Antibody side chains against acyl carrier protein

Acyl carrier protein poses a problem of grease amid charge. The site considered here was largely helical, with exposed leucine, phenylalanine and methionine side chains set among aspartates and glutamates. A binder had to cover the nonpolar patch without stranding those carboxylates away from water. The binder was an antibody Fv, and each mutant was compared with the best design so far, called the reference. The effect of every change was inferred from computed structures, and neither structures nor outcomes were measured.

Target sequence: MLEQIKKMVADNLGVEESKITENASFKDDLGADSLDLFELTMALEDEYGIEIPSEDLEKIVTVGDVVEYVNAHKE

Starting antibody: VH: EVQLLESGGGLVQPGGSLRLSCAASGFTFSDSPMSWVRQAPGKGLEWVSAIGVSGRVAYYADSVKGRFTISRDNSKNTLYLQMNSLRAEDTAVYYCARDDKRRGDYDTLWGRGTLVTVSS VL: QSVLTQPPSVSAAPGQKVTISCSGSSSLPSWRSVSWYQQLPGTAPKLLIYDNSKRPSGIPDRFSGSKSGTSATLGITGLQTGDEADYYCGTADVSKKIYVFGGGTKLTVL

Numbering runs sequentially along each chain. At the start, heavy-chain CDR-H2 lay against target Met42, Glu45 and Asp46, while light-chain CDR-L3 covered target Leu35, Leu37 and Phe38.

Heavy-chain R102S with light-chain I98V was predicted to be neutral. Neither arginine nor serine at 102 held a steady contact, and position 98 only grazed target Phe38 before and after, so there was little to lose.

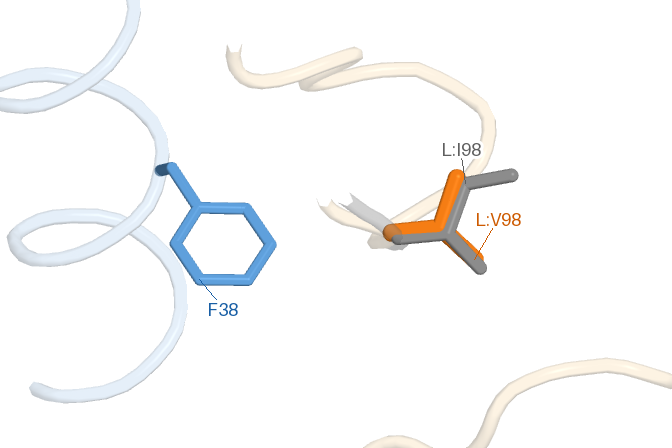
Light-chain I98V beside target Phe38, with the old side chain gray, the new one orange and target residues blue, as in all close-ups. Here and below, any dashes link polar atoms that lie close in one sampled model; the text counts only contacts that most of the models share.

Heavy-chain D99N with light-chain A92S lowered predicted affinity. Asn99 replaced a like-charge approach to target Glu39 with a hydrogen bond. Ser92 hydrogen-bonded to target Ser34 and the Leu35 backbone, but of the alanine's packing kept only that on Phe38. A hydroxyl may have suited this greasy spot poorly, though the two changes were not separated.

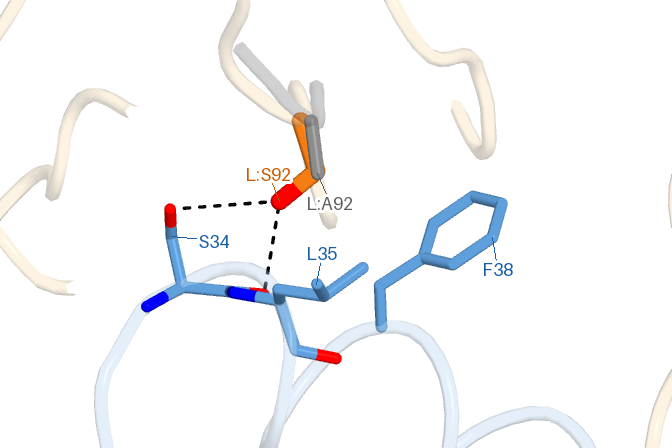
Light-chain A92S with target Ser34, Leu35 and Phe38.

The heavy-chain pair V57F and Y106I was computed to be unfavorable. Val57 had rested on target Glu45 and Asp46, whereas the larger ring left Asp46 and reached Gly49, Ile50 and Glu51. Ile106 lost the tyrosine's contact with target Leu35, and heavy-chain Tyr59 came off Phe38. Either loss of nonpolar packing could have contributed.

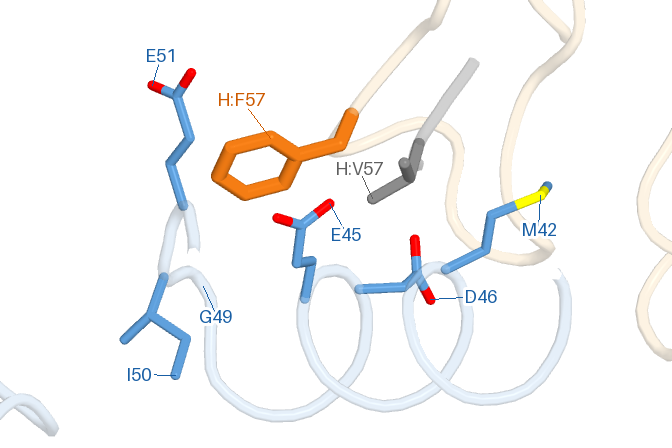
Heavy-chain V57F with target Glu45, Asp46, Gly49, Ile50 and Glu51.

Heavy-chain S54D with light-chain I98V left predicted affinity about the same. Ser54 had hydrogen-bonded to target Asp46. The aspartate did so through its backbone and brought its charge near target Asp46 and Glu47, apparently at little cost, while Val98 stayed marginal.

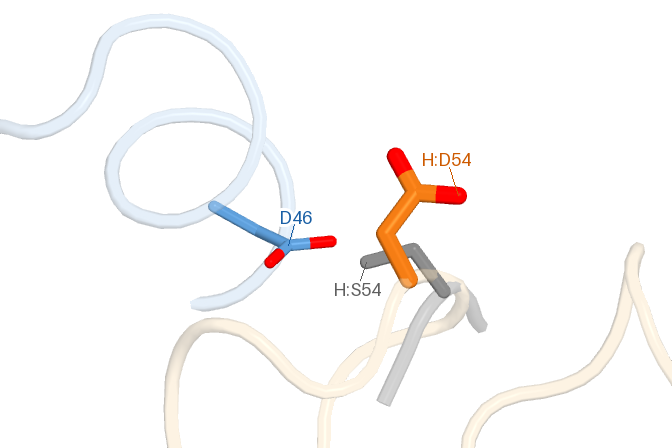
Heavy-chain S54D with target Asp46.

Predicted affinity rose with heavy-chain S54K and light-chain S33T and S95L, and this mutant became the reference. Lys54 made a backbone hydrogen bond to target Asp46 and a salt bridge to Glu47. Thr33 kept the serine's contacts with target Asp33 and Ser34 and added a hydrogen bond to the latter. Leu95 lay against target Ser54, Leu57 and Glu58, where serine had hardly reached. Each was a plausible contributor.

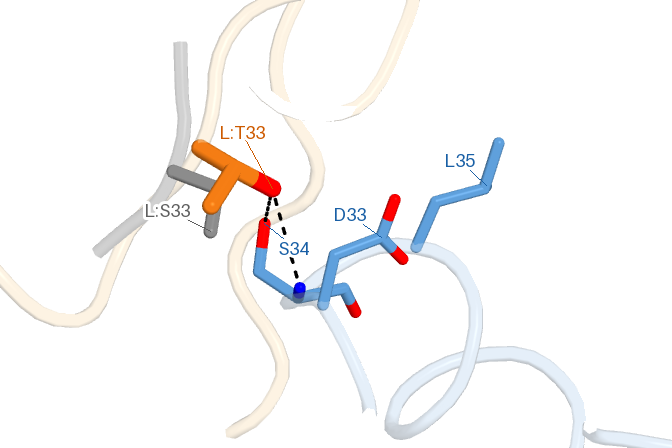
Light-chain S33T with target Asp33, Ser34 and Leu35.

Heavy-chain G52M, G55F and Y106F together were predicted to be strongly deleterious. The complex could no longer be modelled with confidence, so the new contacts were unknown. Both glycines had sat close to target Asp46, Gly55 bonding to it through its backbone, and bulky replacements may have found no room.

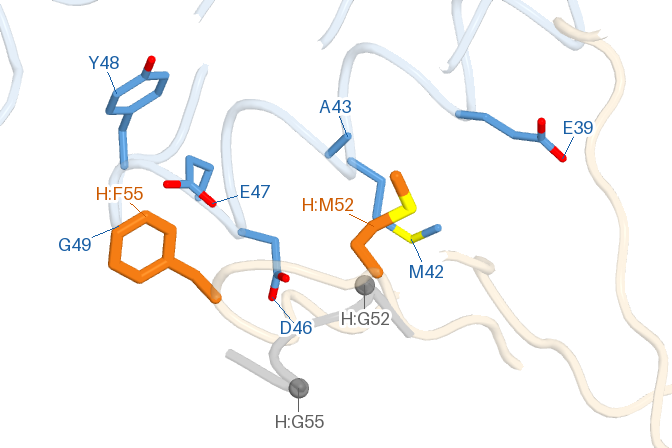
Heavy-chain G52M and G55F laid onto the earlier design's pose, with target Met42, Ala43, Asp46 and Glu47.

With heavy-chain G55T and V57F, predicted affinity fell. Thr55 kept the backbone bond to target Asp46, but Phe57 gave up the valine's hold on that residue and again extended toward Gly49 through Glu51. Heavy-chain Ala50 and Tyr59 lost contacts with target Met42, suggesting that added bulk shifted the loop on the helix.

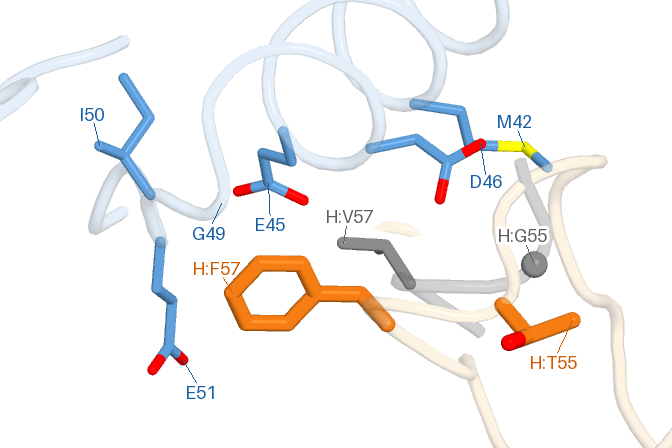
Heavy-chain G55T and V57F with target Met42, Glu45, Asp46 and Gly49 through Glu51.

Heavy-chain V57D with light-chain I98V was computed to be highly unfavorable. Asp57 kept the backbone bond to target Asp46 but pressed a carboxylate against Glu45, where valine had packed without charge. Since I98V had appeared in neutral mutants and still only brushed target Phe38, repulsion at 57 was the likely cause.

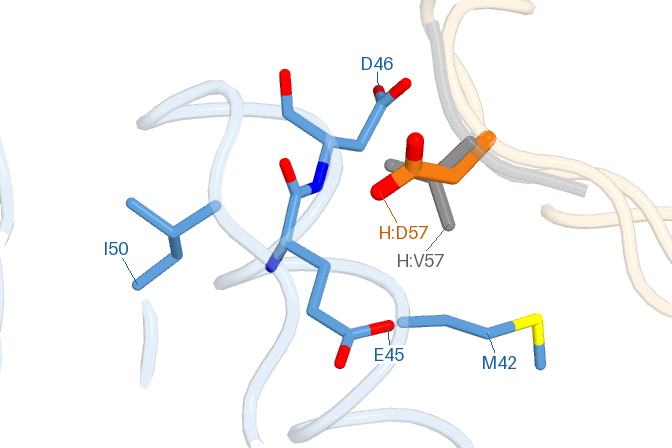
Heavy-chain V57D with target Met42, Glu45, Asp46 and Ile50.

Heavy-chain I51L, K54R and Y59S brought a large fall in predicted affinity. Position 51 remained peripheral, and Arg54 preserved the salt bridge to target Glu47. Tyr59 had covered target Phe38, Met42 and Glu45 and hydrogen-bonded to the last two, while serine scarcely reached the surface. This was the most visible loss, although it was not tested alone.

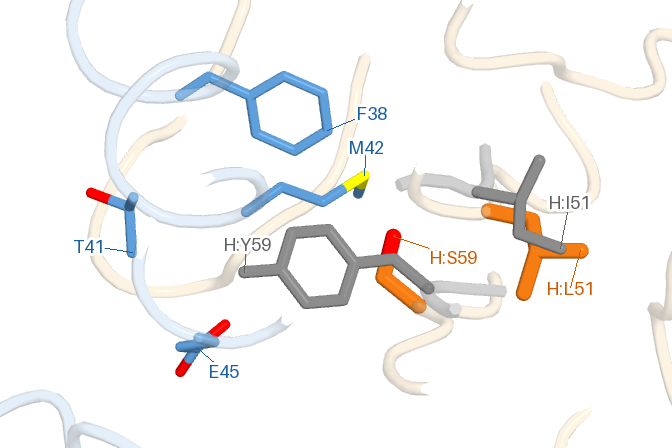
Heavy-chain I51L and Y59S with target Phe38, Thr41, Met42 and Glu45.

The combination of heavy-chain G52E and V53H was predicted to be deleterious. Glu52 packed on target Met42, Ala43 and Asp46, far more closely than glycine had, but put like charges together. His53 made no steady contact, and the backbone bonds from heavy-chain residues 53 through 56 to target Asp46 disappeared. The loop's cradle around that carboxylate seemed to have been disrupted.

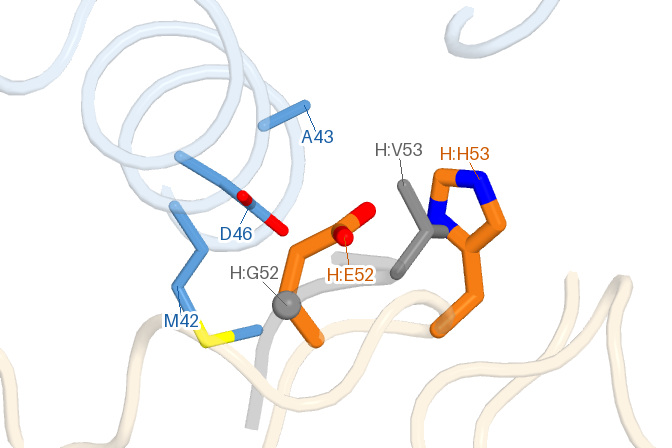
Heavy-chain G52E and V53H with target Met42, Ala43 and Asp46.

Heavy-chain G52A with Y106R was computed to be favorable and became the reference. The methyl of Ala52 settled on target Met42 and Asp46, which glycine had only skimmed. Arg106 retained the tyrosine's packing on target Leu35 and added salt bridges to Asp33 and Asp36. Its aliphatic stem and charged tip matched a leucine flanked by acids.

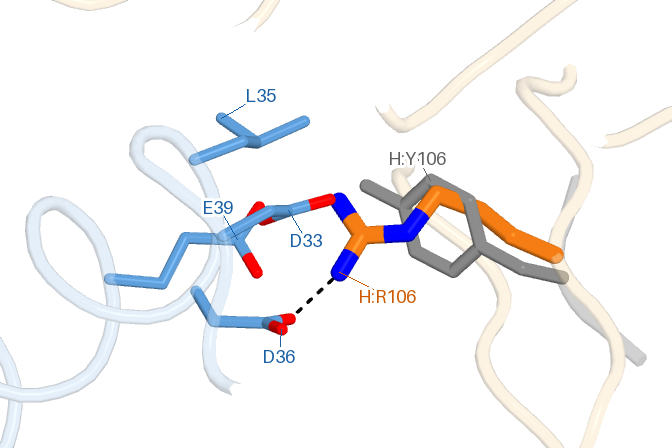
Heavy-chain Y106R with target Asp33, Leu35, Asp36 and Glu39.

Predicted affinity held steady with heavy-chain K54S and light-chain I98V and Y99L. Ser54 exchanged the salt bridge to target Glu47 for a hydrogen bond to Asp46. Leu99 touched target Phe38 as well as Leu35, and Val98 remained at the edge. The lysine appeared dispensable, unless the leucine compensated.

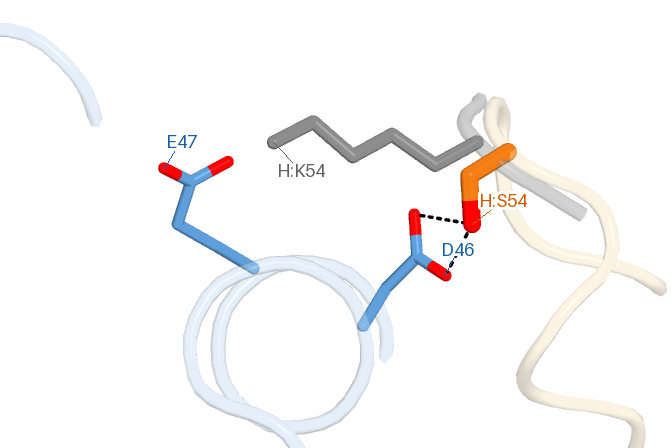
Heavy-chain K54S with target Asp46 and Glu47.

Heavy-chain A52G with light-chain T33S was predicted to be neutral. Gly52 relinquished the alanine's packing on target Met42 and Asp46, while Ser33 still engaged Asp33 and Ser34. These reversions pointed to heavy-chain Arg106 as the main source of the last gain. With the preceding mutant, they also made light-chain Leu95 the likeliest source of the earlier one.

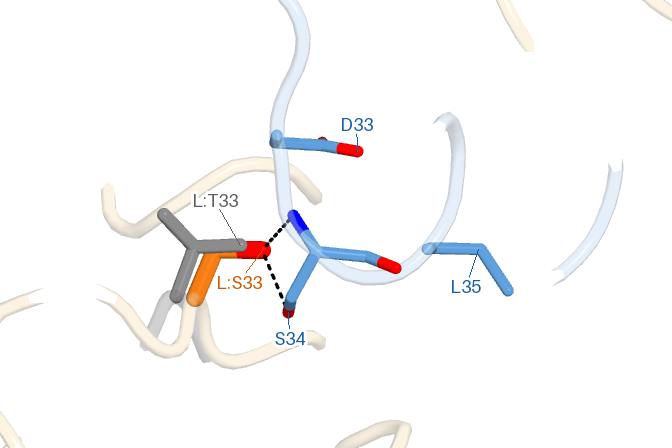
Light-chain T33S with target Asp33, Ser34 and Leu35.

Heavy-chain I51N with light-chain D51K made no clear difference to predicted affinity. The heavy-chain position still hardly met target Met42. The light-chain lysine removed a like-charge approach to target Asp33 and formed a salt bridge to Asp36. The contacts did not explain why this brought no gain.

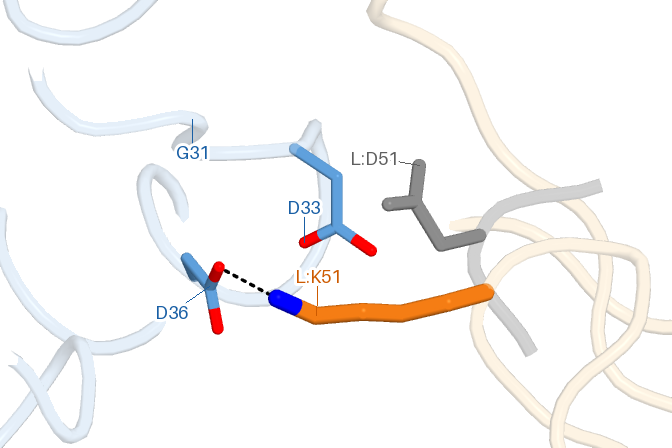
Light-chain D51K with target Gly31, Asp33 and Asp36.

Heavy-chain V57A and Y59D with light-chain T33G were computed to be neutral. Ala57 kept the valine's contacts and also reached target Met42. However, Asp59 lost the tyrosine's packing and approached target Glu45, and Gly33 lost the hydrogen bonds to Ser34. New packing of heavy-chain Trp47 on target Phe38 may have compensated, but the result was largely unexplained and meant that Tyr59 could not be called essential.

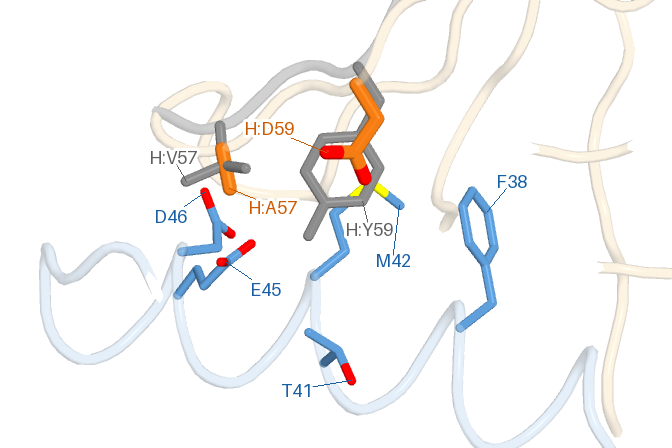
Heavy-chain V57A and Y59D with target Phe38, Thr41, Met42, Glu45 and Asp46.

With heavy-chain D99E and light-chain D51N and I98S, predicted affinity was essentially unchanged. Glu99 stayed against target Glu39 and reached Leu35, which heavy-chain Arg106 ceased to pack against. Asn51 remained on target Asp33 without the repelling charge, and Ser98 only skirted Phe38. Easing the repulsion at light-chain 51 again showed no net benefit.

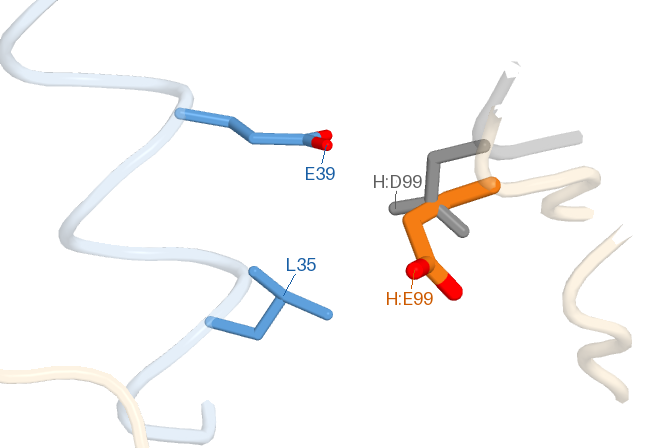
Heavy-chain D99E with target Leu35 and Glu39.

Heavy-chain R56Y with light-chain L95M was predicted to be neutral. Tyr56 lost the arginine's other contacts with target Asp46 but kept the backbone bond, which needs no particular side chain. Met95 covered target Ser54, Leu57 and Glu58 just as leucine had, suggesting that either nonpolar residue would serve.

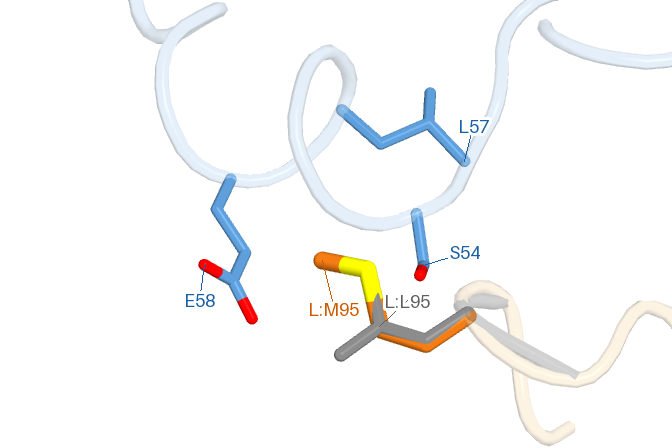
Light-chain L95M with target Ser54, Leu57 and Glu58.

Heavy-chain D99S with light-chain W31D raised predicted affinity and became the reference. Ser99 withdrew a carboxylate from beside target Glu39 and made only slight contact itself. Asp31 formed a salt bridge to target Lys27, which the tryptophan had only grazed. Heavy-chain Arg102 also paired with target Asp11, although heavy-chain Lys101 lost its bridge to Glu39. Better charge matching was a reasonable explanation, but neither change was isolated.

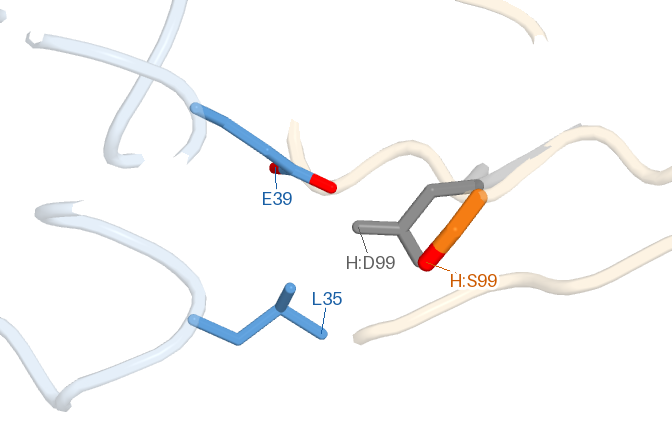
Heavy-chain D99S with target Leu35 and Glu39.

This mutant was the best overall, with a confidently modelled interface and predicted affinity far above the start. It carried heavy-chain G52A, S54K, D99S and Y106R and light-chain W31D, S33T and S95L.

Final antibody: VH: EVQLLESGGGLVQPGGSLRLSCAASGFTFSDSPMSWVRQAPGKGLEWVSAIAVKGRVAYYADSVKGRFTISRDNSKNTLYLQMNSLRAEDTAVYYCARSDKRRGDRDTLWGRGTLVTVSS VL: QSVLTQPPSVSAAPGQKVTISCSGSSSLPSDRTVSWYQQLPGTAPKLLIYDNSKRPSGIPDRFSGSKSGTSATLGITGLQTGDEADYYCGTADVLKKIYVFGGGTKLTVL

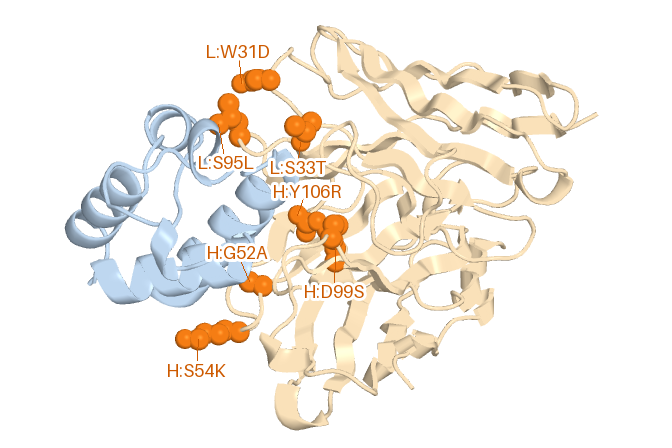
The final complex, with the target pale blue, the binder pale orange and side chains that differ from the start as orange spheres.

The predictions favored nonpolar cover for the target's greasy center, with charges matched around it. Light-chain Ala92, Val94 and Tyr99 and heavy-chain Ala50 and Tyr59 covered the patch formed by target Leu35, Leu37, Phe38 and Met42, and leucine or methionine at light-chain 95 extended the interface to Leu57. The acids around target Leu35 suited arginine at heavy-chain 106, supported by heavy-chain Lys101. A small neutral residue at heavy-chain 99 and an acid at light-chain 31, facing target Lys27, were favored as a pair.

Around target Asp46, the predictions favored a compact CDR-H2 offering backbone hydrogen bonds, with heavy-chain glycine or alanine at 52, glycine at 55, and valine or alanine at 57. Bulk at these positions, or an acid at 52 or 57, appeared only in mutants predicted to bind more weakly and was the main thing to avoid. Heavy-chain 54 and 56 and light-chain 33, 51 and 98 were more forgiving, and an extra salt bridge or hydrogen bond did not by itself ensure a predicted gain.